# Tuning a minibinder against a nucleotidyltransferase

Our target was a nucleotidyltransferase from Actinomycetes.

Target sequence: MTFSPFSGADRLLTDSAGLFATLTGLGLPRGSYVICGSAALYVRGLRERIGDLDVLATGPAWRIAATLGAPRPAPSGYGLAIHHPAVPIEFVDRWTPGWCTDHLIESADVIDGLPFMRLACVLAWKEAARRPKDVPDIAAVHRLRRMWTGR

Starting binder: MSERARRFRRMTRRQRVTLLRLLVDEKIDRRYGDSFGDAARYRRIRDRYYRLIARFLDNPRDAEAFYRLVAR

The two are predicted to dock like this:
């Protein structure tokens, strides 16, 4: 069943930088990647803009990414990264120490036809990192909770 | 109509789906934390809750009971 409860507004089509269209055009095989980072908030309506895509990729998706550029040590110090030559899309083969790559990919939440990291993982990662840019994102998730719970 | 039902009606559909899926995800994490190496099991449990969410969104009744189902 391909039911999508996110009807009405396809946020992937409103991406003015064409990031999602570029990613889709690569033909990455299902089950071999997951979109992470702020894009996972954007697609859920928790962030109004994004400037880049972070993609966790393994197997066939990683091999396609490797045709786009040379792997280099990731800025995080964990795993390898490949930058798309034309747009701000970064592919990584590992996300964070202690987290199972296959689980993150296989547990993806499919939204508007693309796989996104499940929100609880996105939140947990940002709460651990606590970068200045993570603070508003964390607050947006908590504000969402308060809309229904009153807390 | 209960206060929780009233708050829920003020949310957009995207907000409702996002929140309910987050609550389910956190519930599953609490119950099956270290066992998340089994992604197939995670997906089976999650998909069951996602179907319950879909039914609730199509015909929202008894929001208090549904909150207890997904939040606890």
């Amino acid at each position: 069943m391909t039911f999508s409860p996110f009807s009405g507004a396809d946020r992937l089509l409103t991406d003015s930088a064409g990031l999602f269209a570029t990613l889709t055009g690569l033909g990455l095989p299902r089950g071999s990647y997951v979109i992470c980072g702020s894009a996972a908030l954007y697609v859920r309506g928790l962030r109004e803009r994004i400037g880049d895509l972070d993609v966790l990729a393994t197997g066939p998706a990683w091999r396609i990414a490797a045709t786009l550029g040379a792997p280099r040590p990731a800025p995080s110090g964990y795993g390898l990264a490949i930058h798309h030559p034309a747009v701000p899309i970064e592919f990584v083969d590992r996300w964070t120490p202690g987290w199972c790559t296959d689980h993150l990919i296989e547990s993806a939440d499919v939204i508007d036809g693309l796989p996104f990291m499940r929100l609880a993982c996105v939140l947990a990662w940002k709460e651990a990192a606590r970068r200045p840019k993570d603070v508003p994102d964390i607050a947006a998730v908590h504000r969402l909770r308060r809309m229904w719970t009153g807390r | 109509m209960s206060e929780r039902a009233r708050r829920f009606r003020r949310m957009t559909r995207r907000q409702r789906v996002t929140l309910l899926r987050l609550l389910v995800d956190e519930k599953i994490d609490r119950r099956y934390g270290d066992s998340f190496g089994d992604a197939a099991r995670y997906r089976r449990i999650r998909d069951r809750y996602y179907r319950l969410i879909a039914r609730f969104l199509d015909n929202p009744r008894d929001a208090e009971a549904f909150y207890r189902l997904v939040a606890r």

Every structure and binding outcome that follows was predicted by computation, and none was measured.

## Mutant 1

We began with R to E at position 13, in the binder's second helix, where arginine hydrogen-bonded to the backbone of target P5. Predicted binding was essentially unchanged, so the starting design remained our baseline. Glutamate found no lasting partner, suggesting that the bond was dispensable.

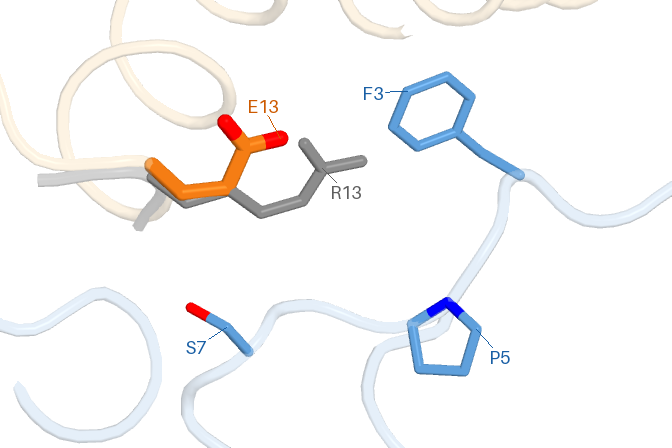
R to E at position 13, with the old side chain gray, the new one orange, and target F3, P5 and S7 blue. Dashes in these pictures mark polar contacts in a single prediction; the text follows the consensus of the predictions, so the two can differ.

## Mutant 2

Next came R to E at position 7, in the first helix. Arginine lay against target M147, W148 and G150 and hydrogen-bonded to the backbone there. This mutant ranked level with the baseline. Glutamate kept only target M147, so the other contacts probably added little.

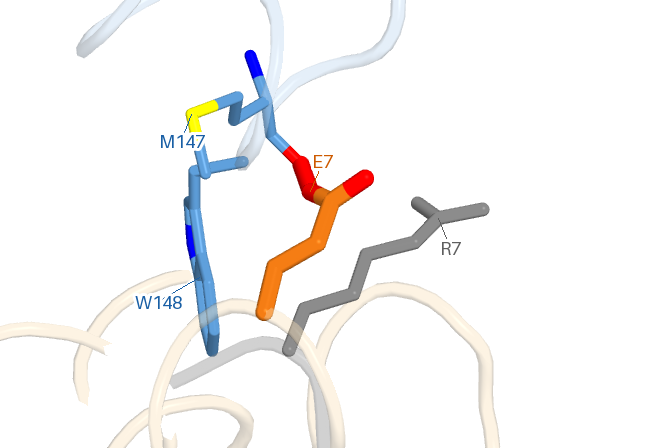
R to E at position 7, overlaid beside target M147 and W148.

## Mutant 3

Here we had R to E at position 4, R to Y at position 7 and E to S at position 26. Both arginines touched target W148, and the glutamate formed a salt bridge with target R145.

Predicted binding was sharply reduced. Binder E4 still met target W148 and binder Y7 met target M147, but serine only grazed target R145. The lost bridge was a plausible cause, though so was the charge reversal at position 4.

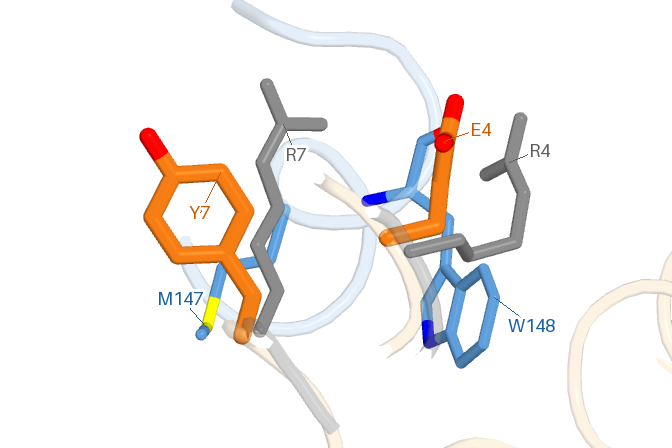
R to E at position 4 and R to Y at position 7, overlaid near target M147 and W148.

## Mutant 4

This mutant combined Q to I at position 15, T to Y at position 18 and Y to Q at position 42. On the target, glutamine had touched L144 and M147, threonine R44 and L144, and tyrosine H103, S107 and R118.

It ranked lower. The binder shifted, bringing its I15 to target F3 and P5, while its Y18 kept target R44 and its Q42 had no stable contact. The altered shapes may have fitted the original site poorly.

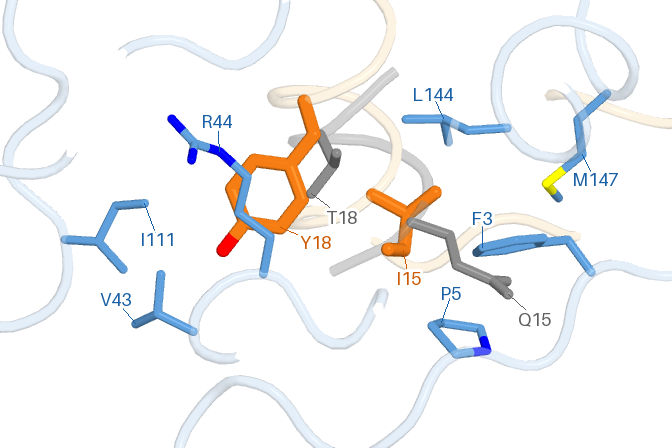
Q to I at position 15 and T to Y at position 18, with target F3, P5, R44 and L144.

## Mutant 5

What about R to I at position 7, replacing the arginine alongside target M147 through G150? The ranking hardly moved. Isoleucine rested on target M147 and W148 without hydrogen bonds, again suggesting a tolerant position.

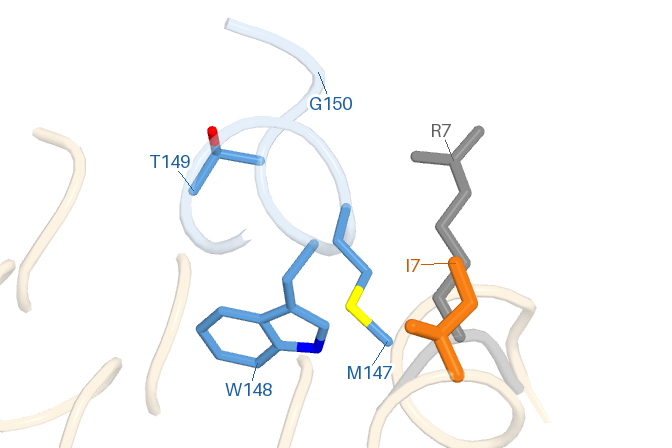
R to I at position 7, beside target M147 through G150.

## Mutant 6

With L to F at position 22, we turned to a leucine nestled against target L119 and A120. Expected affinity stayed about the same. The ring also reached target L123, V141 and R145, so notice that extra contacts did not guarantee a gain. Losses around target W148 may have offset them.

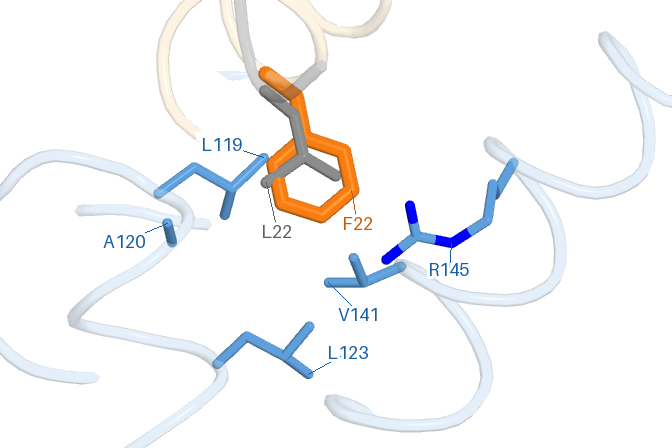
L to F at position 22, among target L119, A120, L123, V141 and R145.

## Mutant 7

Then came F to S at position 8, R to Q at position 21 and Y to F at position 42. Phenylalanine had touched target W148, arginine had met target P5 and paired with D109, and tyrosine had leaned on target H103, S107 and R118.

The combination was expected to reduce affinity. Positions 8 and 42 kept their partners, while binder Q21 moved to target F6. Its missing salt bridge was the leading suspect, though it was not tested alone.

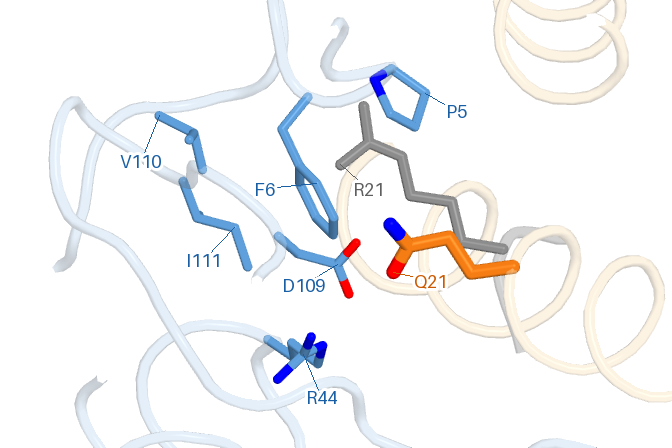
R to Q at position 21, near target P5, F6 and D109.

## Mutant 8

T to E at position 18 replaced a threonine that touched target R44 and L144 and hydrogen-bonded to the R44 backbone. The mutant ranked worse. Glutamate gained a salt bridge to target R44 but left L144, and perhaps the bridge could not repay the cost of partly burying a charge.

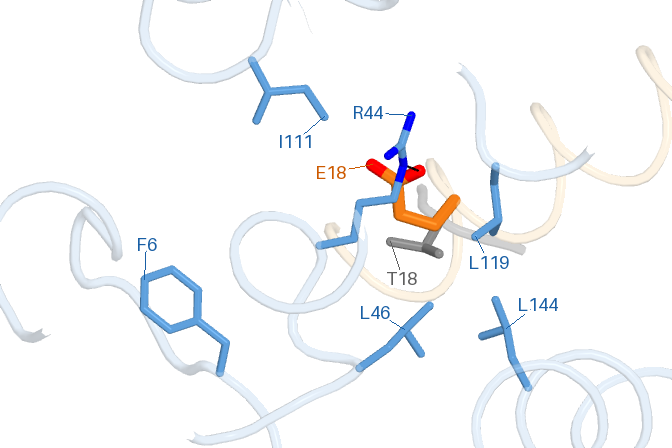
T to E at position 18, with target F6, R44 and L144.

## Mutant 9

T to E at position 18 returned, with Y to F at position 32 and F to A at position 36. Binder Y32 had no regular partner, while F36, in the adjoining loop, touched target H103 and R118.

Predicted binding was reduced. Glutamate again paired with target R44, position 32 stayed free, and alanine merely brushed target C100. The glutamate alone could have explained the decline.

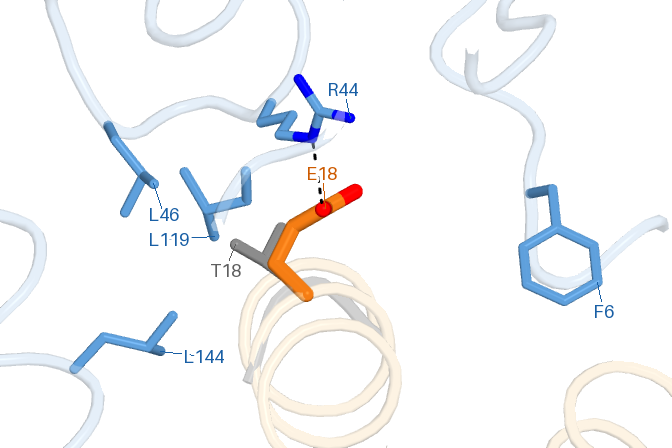
T to E at position 18, near target R44, L46 and L144.

## Mutant 10

In the third helix, A to S at position 39 changed an alanine resting on target H103 and E106. We saw no real difference in rank. Serine hydrogen-bonded to both, possibly just trading bonds with water for bonds with protein.

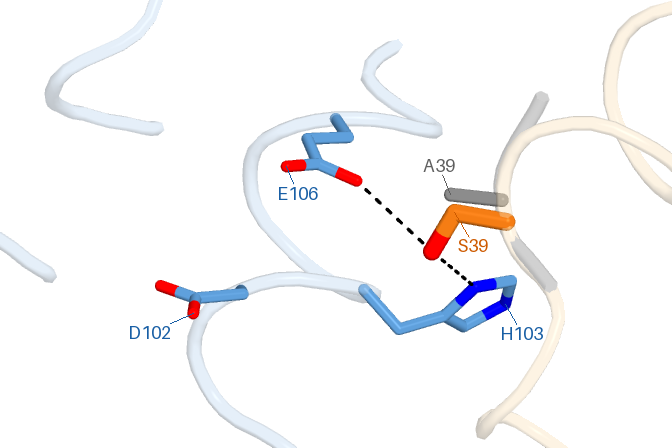
A to S at position 39, beside target D102, H103 and E106.

## Mutant 11

Q to M at position 15 exchanged the glutamine lying against target L144 and M147. This ranked below the baseline. Methionine only skimmed target R44, G45, L46 and L144. Like isoleucine earlier, it lost target M147, suggesting that glutamine fitted here better than a greasier side chain.

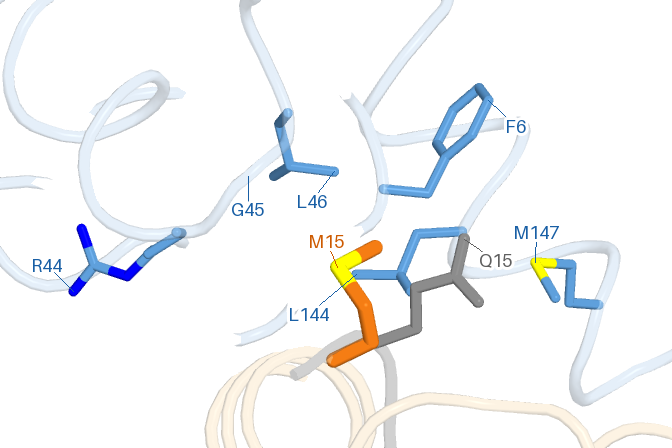
Q to M at position 15, with target R44, L144 and M147.

## Mutant 12

Next were F to L at position 8, R to W at position 21 and E to G at position 26. The phenylalanine had touched target W148, and the charged residues had bridged to target D109 and R145, respectively.

This mutant ranked far lower. Leucine scarcely reached target W148, tryptophan settled on target F6 and I111, and glycine held nothing. Losing both bridges probably hurt, and glycine can loosen a helix, but the effects were inseparable.

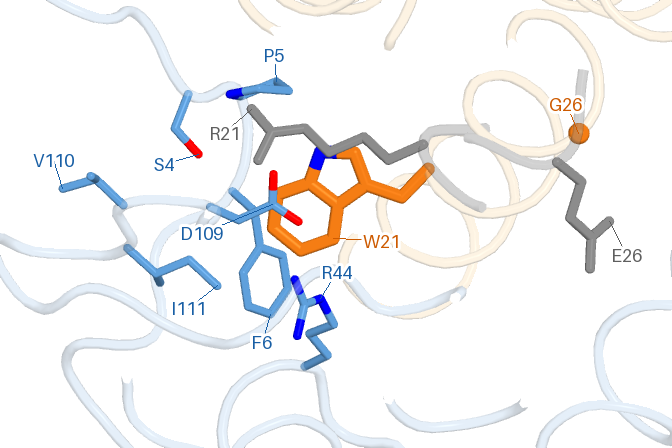
R to W at position 21 and E to G at position 26, with target F6, D109 and I111.

## Mutant 13

D to Q at position 25 replaced an aspartate that touched target A120 and formed a salt bridge with target R118. Predicted binding was improved, and this became the baseline.

Glutamine gave up the bridge but kept both neighbors, and it hydrogen-bonded to target D109 and the backbone of target L119 and A120. Its longer reach and its amide, which both donates and accepts hydrogen bonds, probably suited this polar spot.

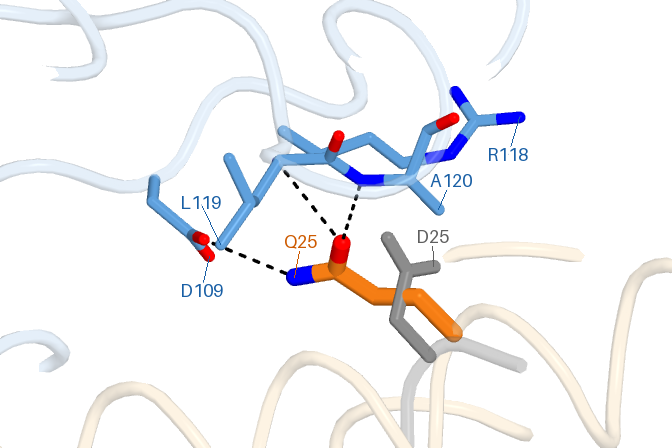
D to Q at position 25, among target D109, R118, L119 and A120.

## Mutant 14

Onto that baseline went R to L at position 7, D to G at position 34 and F to Q at position 36. Arginine had touched target W148 through G150, aspartate had no steady partner, and phenylalanine had met target H103.

Together they were expected to enhance affinity, and all were carried forward. Leucine lay on target W148. Binder G34 hydrogen-bonded through its backbone to target H103, binder Q36 bonded to the backbone of target G98, and binder S35 touched target W99 and paired backbones with C100. Glycine's flexibility may have let the loop settle, although no substitution could claim the credit alone.

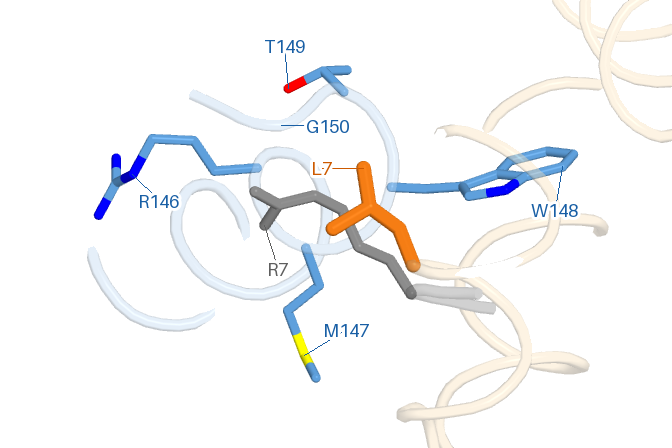
R to L at position 7, beside target R146 through G150.

## Mutant 15

R to T at position 43 changed a third-helix arginine paired with target E106. Against the updated baseline, it ranked worse. Threonine still touched that glutamate but could not form the salt bridge, a likely reason for the drop.

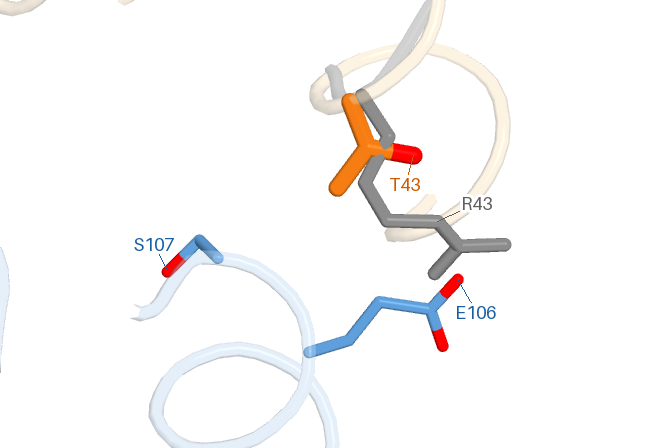
R to T at position 43, near target E106 and S107.

## Mutant 16

R to Q at position 4 altered an arginine that lay against target W148 and hydrogen-bonded with it. The substitution was expected to reduce affinity. Glutamine kept the packing without the bonds, and binder M11 and L20 lost the tryptophan, so arginine may have steadied that cluster.

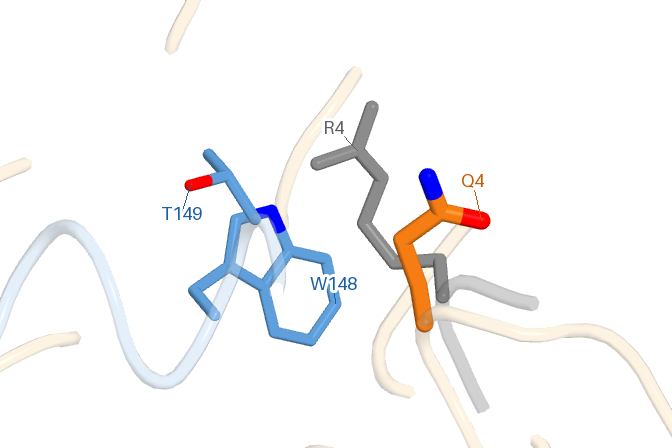
R to Q at position 4, beside target W148 and T149.

## What the target wanted

Our best design was mutant 14, which ranked far higher than the start. It carried R to L at position 7, D to Q at position 25, D to G at position 34 and F to Q at position 36.

Final binder: MSERARLFRRMTRRQRVTLLRLLVQEKIDRRYGGSQGDAARYRRIRDRYYRLIARFLDNPRDAEAFYRLVAR

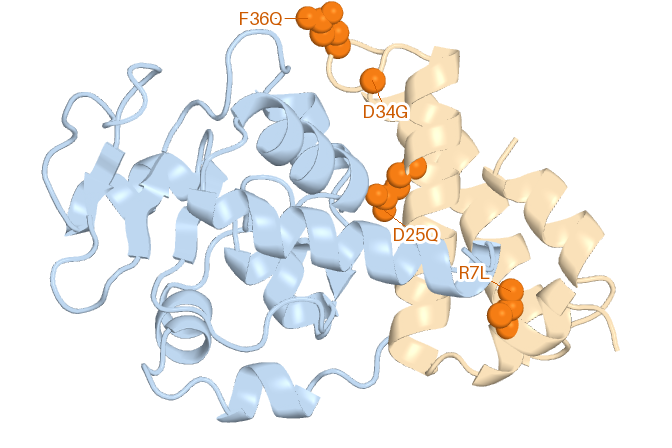
The final complex, with the target pale blue, the binder pale orange and the substituted side chains as orange spheres.

So what did the predictions favor? In the confidently modelled final interface, binder R4 and the largely hydrophobic L7, F8, M11, L19, L20, L23 and Y67 surrounded target W148. Along the second helix, the predictions preferred glutamine at position 15, compact threonine at 18, and a neutral amide at 25 that reached the target backbone. They also favored a loop with glycine at 34 and glutamine at 36, tested only together with leucine at 7. Positions 7, 13, 22 and 39 tolerated the substitutions tried.

The higher-ranking designs kept binder R21, E26 and R43 opposite target D109, R145 and E106, although only position 43 was tested alone. The changes to avoid, by these predictions, were removing those charges, giving up arginine at position 4, making position 15 hydrophobic, and putting an acid, or possibly a bulky ring, at position 18.